Nanobody mutations at the surface of a BrnT family toxin

The target was a BrnT family toxin from Thiorhodovibrio frisius: MALNFEWDETKASSNRAKHGIDFDEAVTVFTDALAITIADPSHSREEARFIDVGLSVRCRLLVVVYTERGDNIRVISCRKATSAERKEYERAT

The starting binder was a nanobody of 119 residues: QVQLVESGGGLVQAGGSLRLSCAASGSLDRVLSMGWYRQAPGKQRELVAAIIGESRKVYADSVKGRFTISRDNAKNTVYLQMNSLKPGDTAVYYCNLEKLRRGVKTSYWGQGTQVTVSS

Co-folded model of the target and the binder:
Amino acid sequence: MALNFEWDETKASSNRAKHGIDFDEAVTVFTDALAITIADPSHSREEARFIDVGLSVRCRLLVVVYTERGDNIRVISCRKATSAERKEYERAT
Amino acid sequence: QVQLVESGGGLVQAGGSLRLSCAASGSLDRVLSMGWYRQAPGKQRELVAAIIGESRKVYADSVKGRFTISRDNAKNTVYLQMNSLKPGDTAVYYCNLEKLRRGVKTSYWGQGTQVTVSS
């Protein structure tokens, strides 16, 4: 019934080292009712990827890349939004 | 189609407690989150607390340590226990449920329940 979050712990550690963001914070973007979602056309994987731009519970605007696997949401990466992405978020609201 | 019914609001003195309930019915597959938002007059609606996925709880900074969200999966009901209430907590509290399918979020909202905290 409820969806679950999953991720590769090695990728989570790499993402924290590179971007300073825990995937535990990243998934809180899904509580932003104003978050926008964009399909990611630039990757070559078999599964569709999605990009959410939204506020985390720490009030940071994040870009979260994920896929959907059955009833699981697989988090792939997370970083802070750029100025251009912030403008797009603000325009969509 | 999802329907959400809030209950438990009311008038309470500062320092008091209230417990809100939100019962969900209808199509409850692929639920991304359930939670509570609030809106005071002249202000934007803001997140109060939510459960995302199976068990992850998130809280607004302004309510941490005072409010507790919980869920009864058998009843498809979320609760918000509000302790140590302050006049600044006065608002209409809305239950929210979101589903996610193929990158598309669908939001459902309750009609709201008034919480008024008097000094």

Residues are numbered sequentially along each chain, without an antibody numbering scheme. All structures and outcomes here were computed, and none was measured.

The site combined the target's N-terminal segment, a helical stretch from Asp24 to Thr31, and a strand surface bearing Tyr66, Glu68 and Ile73. The binder's CDR1 ran along the N-terminus, CDR2 reached the helical stretch, and CDR3 lay over the strands. Each mutant was compared with the template, meaning the best design so far.

The first mutant combined Ser33 to Thr in CDR1 with Gly103 to Pro in CDR3, and was predicted to reduce affinity greatly. Thr33 found new packing against the target's Phe30 and Thr31, but the binder's backbone hydrogen bonds from positions 102 and 103 to target Glu68 disappeared. Proline has no amide hydrogen and restricts the backbone, which may have spoiled this turn.

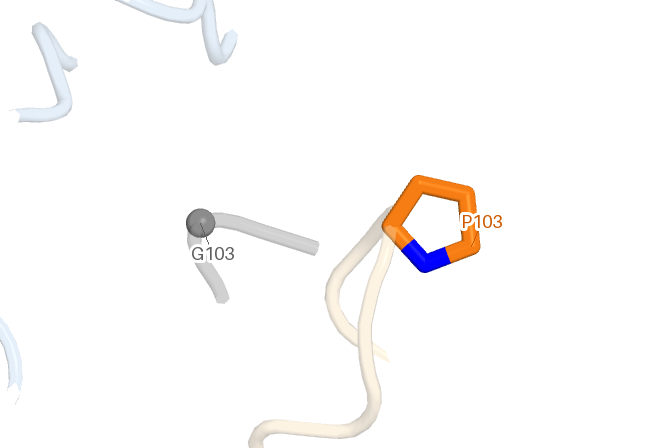
Gly103 to Pro, with the old binder laid onto the new pose, the old residue gray, the new orange, and no target residue (otherwise blue) near enough to draw. Only one of the repeated predictions is pictured each time, with dashes for its possible hydrogen bonds; the text goes by what most predictions agree on, which may be fewer bonds.

With Asp29 to Asn in CDR1 and Leu100 to Ile in CDR3, the predicted grip loosened sharply. Position 29 only grazed target Met1 either way. Leu100 had rested against the target's Tyr66, Glu68 and Ile73, whereas isoleucine kept only Tyr66. Branching nearer the backbone probably fitted this patch less well.

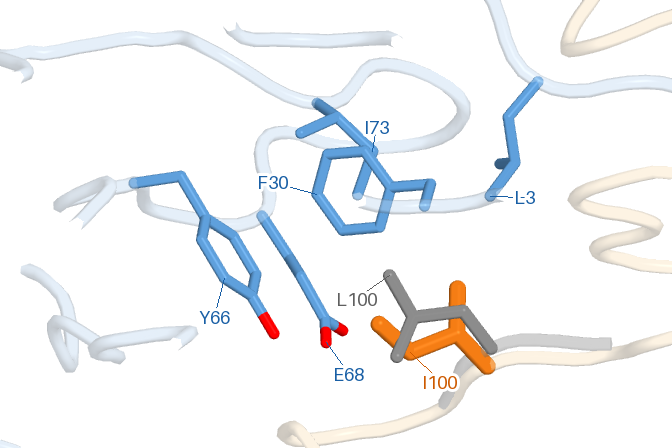
Leu100 to Ile beside target Tyr66, Glu68 and Ile73.

When Arg30 to Trp in CDR1 and Arg101 to Asn in CDR3 were applied, predicted binding went down steeply. Arg30 had formed salt bridges with the target's Glu68 and Asp71, hydrogen-bonded to the Met1 and Gly70 backbones, and leaned on Leu3. Uncharged tryptophan merely brushed Met1 and Leu3. Position 101 stayed peripheral, making Arg30 the likelier source of the loss.

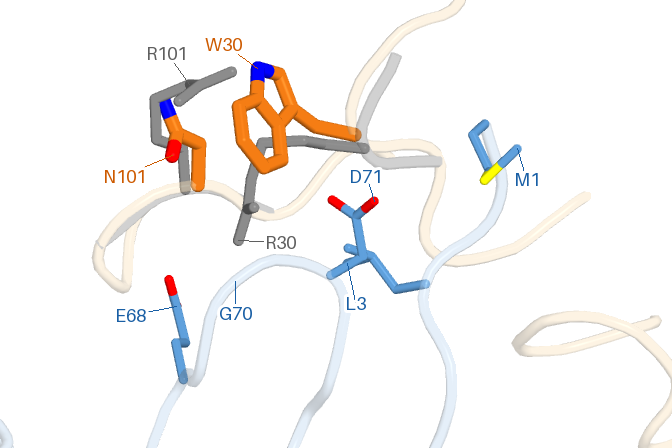
Arg30 to Trp and Arg101 to Asn near target Met1, Leu3, Glu68, Gly70 and Asp71.

The predicted effect of Leu28 to Met in CDR1 with Leu100 to Ala was weaker binding. Met28 gained a backbone hydrogen bond with target Met1, but alanine appeared too short to cover the target's Tyr66 and Ile73. The binder's Glu54 also lost its backbone bond with target Leu3.

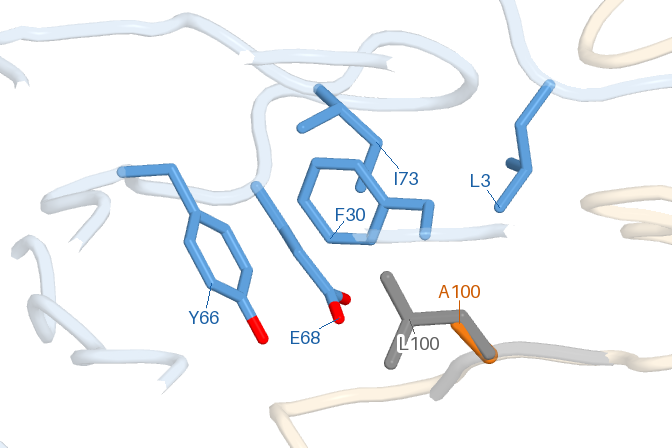
Leu100 to Ala among target Leu3, Phe30, Tyr66, Glu68 and Ile73.

For Ile52 to Val and Gly53 to Arg, both in CDR2, the predicted consequence for complex formation was a large loss. No reliable pose emerged, so the new contacts were unknown. Ile52 had lain against the target's Phe5 and Val27, and Gly53 sat beside its N-terminal segment, where arginine may have lacked room.

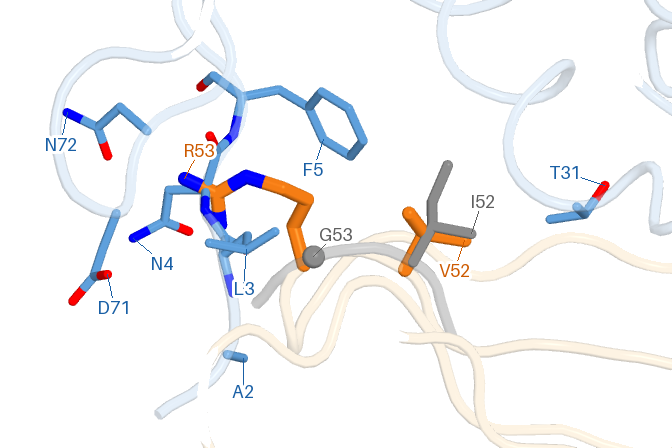
Ile52 to Val and Gly53 to Arg, laid onto the earlier pose, near target Ala2, Leu3, Asn4 and Phe5.

Val31 to His in CDR1 with Lys105 to Leu in CDR3 was predicted to be strongly affinity-reducing, again without a trustworthy pose. Val31 had paired its backbone with target Met1 and Leu3. Lys105 had packed against target Phe30, hydrogen-bonded to Thr37 and formed a salt bridge with Asp52. Leucine could supply neither polar interaction, though His31 may also have contributed.

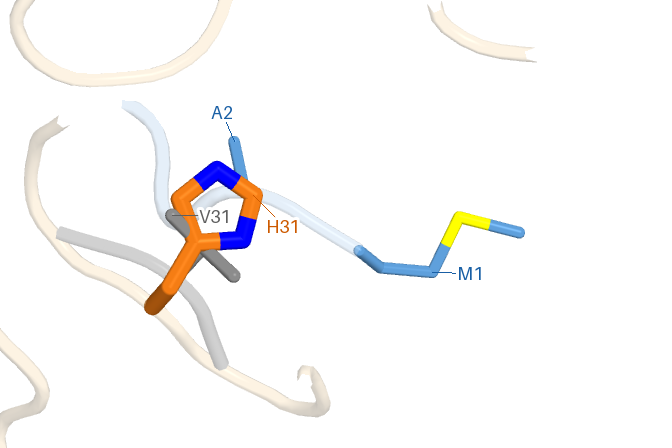
Val31 to His beside target Met1 and Ala2.

The modelled grip of the Arg102 to Ile and Gly103 to His mutant was far looser, and its placement was also uncertain. Both original CDR3 residues had bonded to target Glu68 through their backbones. A branched residue followed by a bulky one may have disfavored that conformation.

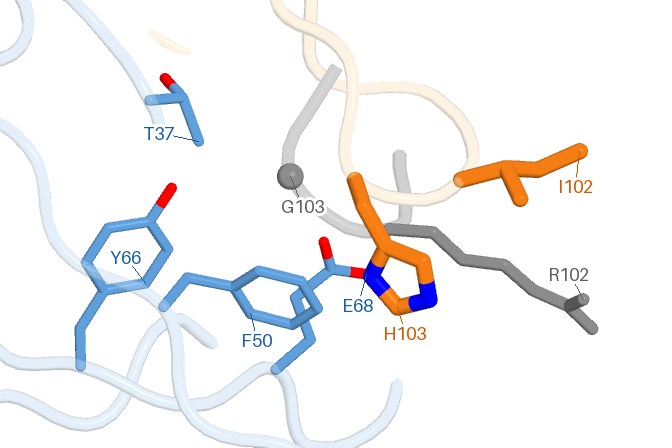
Arg102 to Ile and Gly103 to His near target Thr37, Phe50, Tyr66 and Glu68.

When Leu28 to Phe and Lys105 to Arg were introduced, predicted binding went up. Arg105 gave up the bond to target Thr37, kept the Asp52 salt bridge and Phe30 packing, and added hydrogen bonds to the target's backbone at Val29, Phe30 and Asp32. Its guanidinium group can address several carbonyls at once, which plausibly suited the end of this helix. Phe28 gained a backbone bond with target Met1, so the credit could not be divided. This mutant became the template.

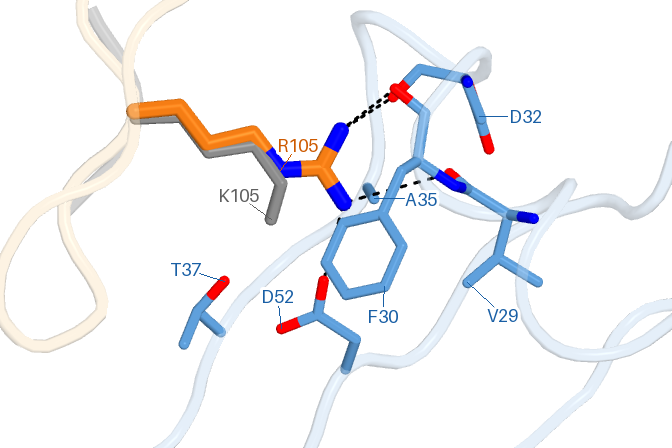
Lys105 to Arg with target Val29, Phe30, Asp32, Thr37 and Asp52.

The effect of Arg30 to Tyr with Ile52 to Val was that predicted binding became much weaker. Tyrosine preserved the contacts with target Met1 and Leu3 but lost those with Glu68, Gly70 and Asp71. The shorter valine retained target Phe5 and let go of Val27. Either loss could have mattered.

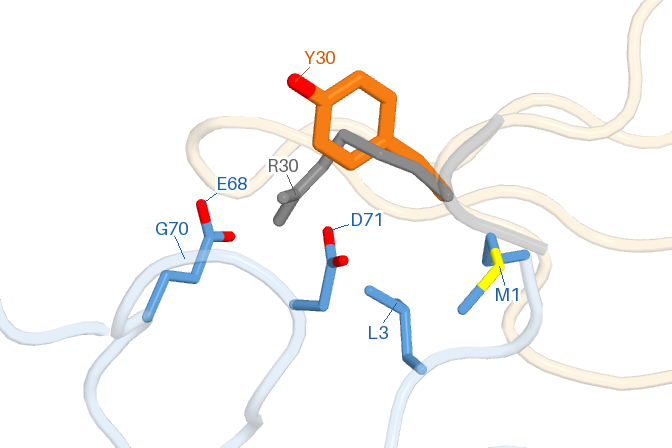
Arg30 to Tyr near target Met1, Leu3, Glu68, Gly70 and Asp71.

Combining Arg30 to Lys with Arg56 to Tyr in CDR2 brought a large predicted loss in complex formation. Lysine kept most of arginine's contacts but missed the salt bridge with target Glu68. Tyr56 still lay against target Val27 but could not pair with the charge on Asp24. Both mutations thus left an acidic group without its former partner.

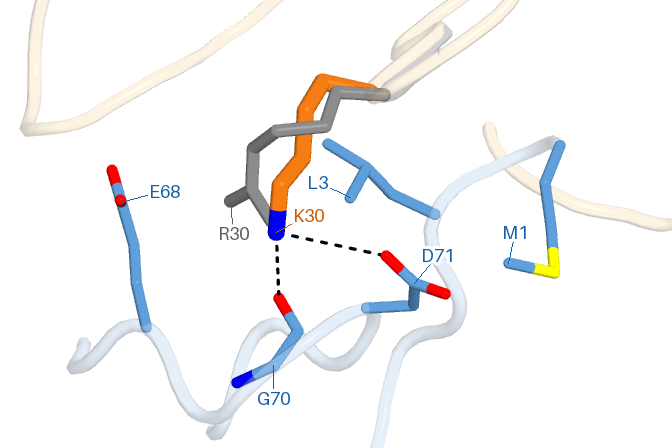
Arg30 to Lys near target Met1, Leu3, Glu68, Gly70 and Asp71.

Ile52 to Leu with Arg102 to Leu was predicted to enhance affinity. Leu52 held the target's Phe5 and Val27 and also reached Phe30 and Thr31, suggesting that its more distant branch filled this largely hydrophobic patch better. Leu102 kept the backbone bond to target Glu68, which evidently did not require arginine. Neither mutation was tested alone, and both joined Phe28 and Arg105 in the new template.

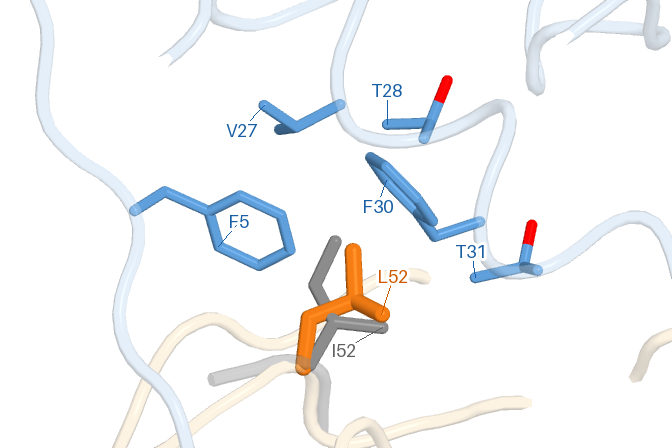
Ile52 to Leu among target Phe5, Val27, Thr28, Phe30 and Thr31.

With Val31 to Ile and Arg101 to Phe, the predicted grip neither tightened nor loosened appreciably. Ile31 preserved the backbone pairing with target Met1 and Leu3 and added packing against Ala2. Position 101 still only skimmed target Glu68. Both substitutions seemed tolerated, but the template was kept.

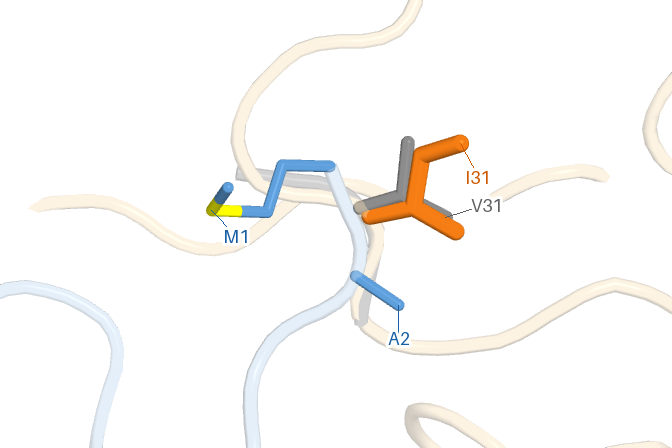
Val31 to Ile beside target Met1 and Ala2.

When Asp29 to Pro and Arg101 to Gly were applied, computed binding went down. These positions had only marginal contact with target Met1 and Glu68, before and after, so the contacts did not explain the result. Altered loop flexibility was one possibility.

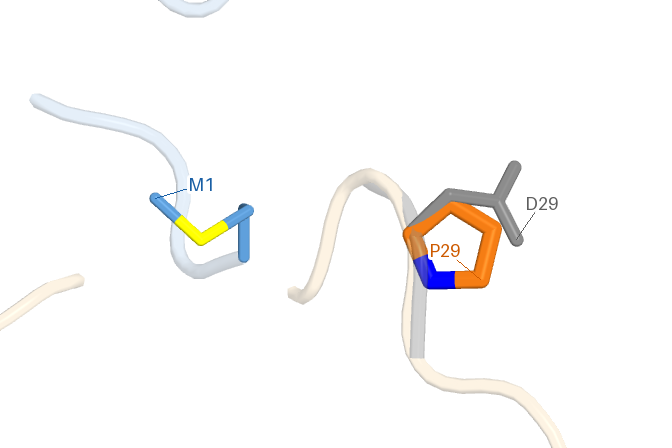
Asp29 to Pro beside target Met1.

The expected effect of Leu100 to Phe with Gly103 to Pro was far weaker binding. Phe100 spread over the target's Leu3, Phe30, Tyr66 and Ile73, and Pro103 met Phe50. However, positions 100, 102 and 103 all lost their interactions with target Glu68. The added hydrophobic contact apparently did not compensate.

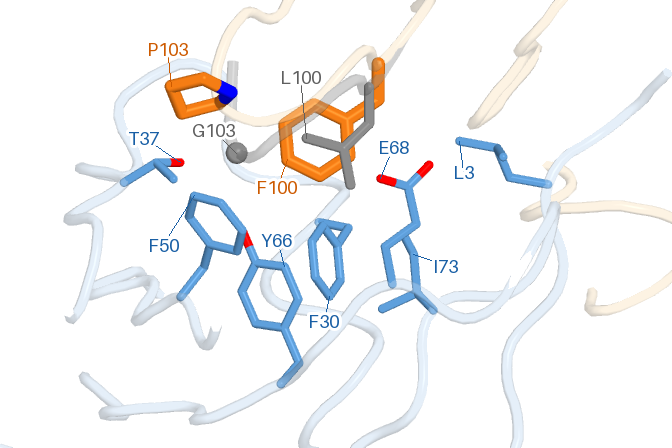
Leu100 to Phe and Gly103 to Pro near target Phe30, Phe50, Tyr66, Glu68 and Ile73.

For Val31 to Phe with Arg56 to Tyr, the modelled consequence for complex formation was a heavy loss. Phe31 kept its backbone pairing and lay against target Met1 and Ala2. Tyr56 touched target Val27 and Thr28 but exchanged the Asp24 salt bridge for a hydrogen bond to that residue's backbone. Both Tyr56 mutants had now fared badly, suggesting that the charge mattered.

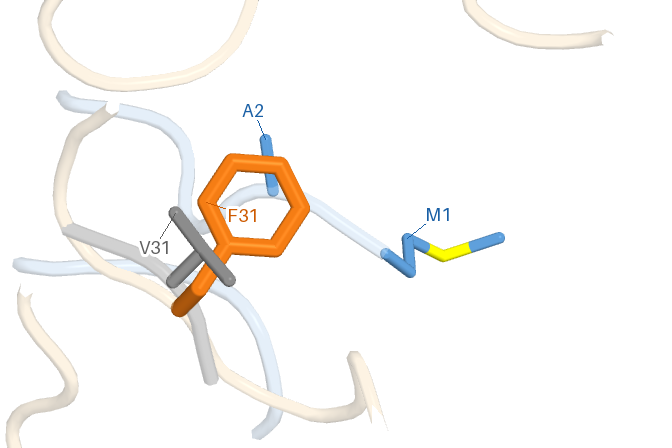
Val31 to Phe beside target Met1 and Ala2.

Val31 to Ile with Gly103 to Val was predicted to reduce affinity severely. Ile31 made the same contacts as when it had been tolerated, which pointed to Val103. That residue packed against the target's Thr37, Ala39 and Phe50 but lost the backbone bond to Glu68. Glycine probably permitted a loop shape that residues with side chains could not readily adopt.

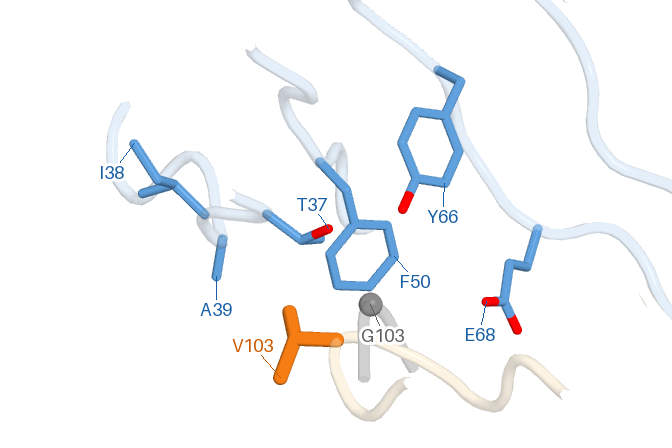
Gly103 to Val near target Thr37, Ala39, Phe50 and Glu68.

The computed grip of the Phe28 to Ile and Gly53 to His mutant loosened greatly. Ile28 retained the backbone bond with target Met1, and His53 added packing and a hydrogen bond with target Asn4. Elsewhere, the binder's Leu47 left target Thr31, and Arg105 lost its bond to target Val29. Extra bulk at 53 may have shifted the binder, although the contacts gave no clear explanation.

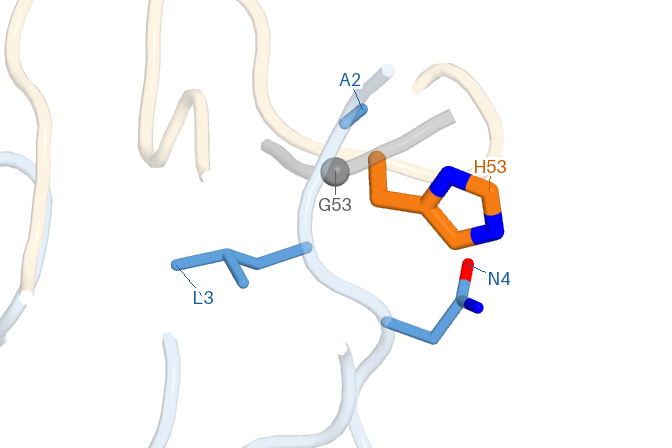
Gly53 to His beside target Ala2, Leu3 and Asn4.

When Leu52 to Val and Gly53 to Ala were introduced, predicted binding fell a long way. Valine kept target Phe5 but lost Val27, Phe30 and Thr31, while Ala53 gained contact with target Asn4 and Phe5. Valine was probably too short for the patch, though even a methyl group at 53 may have been unwelcome.

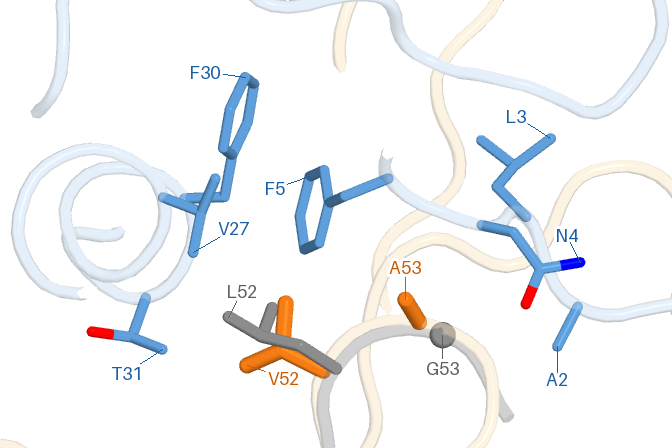
Leu52 to Val and Gly53 to Ala among target Asn4, Phe5, Val27, Phe30 and Thr31.

The effect of Leu32 to Ser in CDR1 with Gly103 to Ser was that modelled binding became much weaker. Leu32 had rested on the target's Phe5 and Phe30, aromatic rings that small, polar serine hardly reached. Ser103 met target Thr37 and Phe50 but gave up the Glu68 bond, and the template stood.

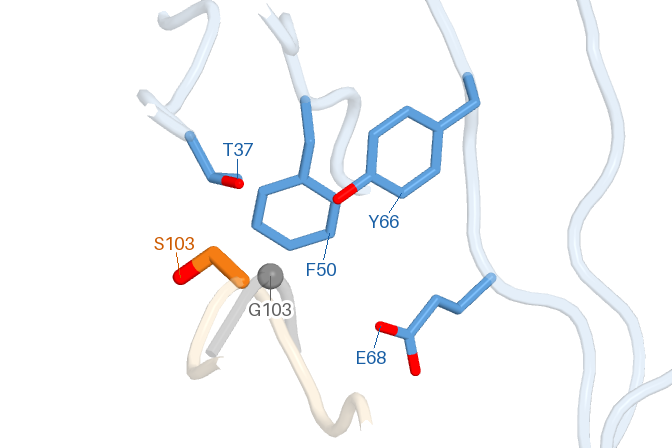
Gly103 to Ser near target Thr37, Phe50, Tyr66 and Glu68.

The best design overall carried Leu28 to Phe, Ile52 to Leu, Arg102 to Leu and Lys105 to Arg. It had a confidently modelled interface and was predicted to bind far better than the starting nanobody.

Its sequence was: QVQLVESGGGLVQAGGSLRLSCAASGSFDRVLSMGWYRQAPGKQRELVAAILGESRKVYADSVKGRFTISRDNAKNTVYLQMNSLKPGDTAVYYCNLEKLRLGVRTSYWGQGTQVTVSS

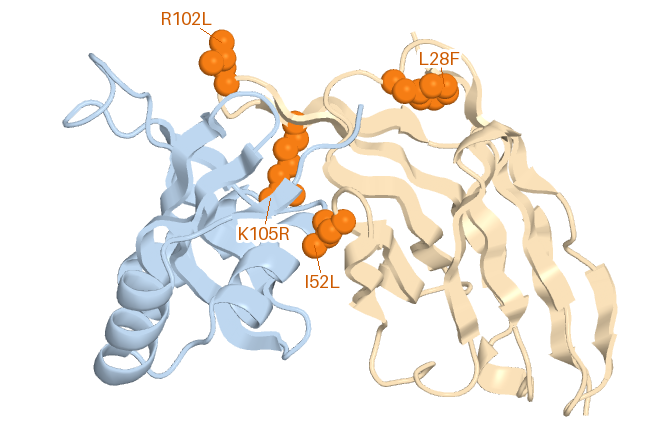
The whole final complex, with the target pale blue, the binder pale orange, and side chains that differ from the start as orange spheres.

Because mutations came in pairs, the preferences at single positions remained inferences. The predictions favored a hydrophobic center, with binder Leu32 and Leu52 over the target's Phe5 and Phe30, and Leu100 against its Tyr66 and Ile73. Around this they favored arginines: binder position 30 facing target Glu68 and Asp71, 56 facing Asp24, and 105 facing Asp52 and the nearby backbone carbonyls.

They also favored keeping the backbone bonds from binder positions 28, 30 and 31 to the target's N-terminus, and from 102 and 103 to its Glu68. Phenylalanine at 28, valine or isoleucine at 31, and leucine at 102 were compatible with these bonds. The changes to avoid, by these predictions, were replacing the binder's Gly53 or Gly103, shortening or beta-branching its central leucines, and removing its interface charges, even when the replacement offered new packing.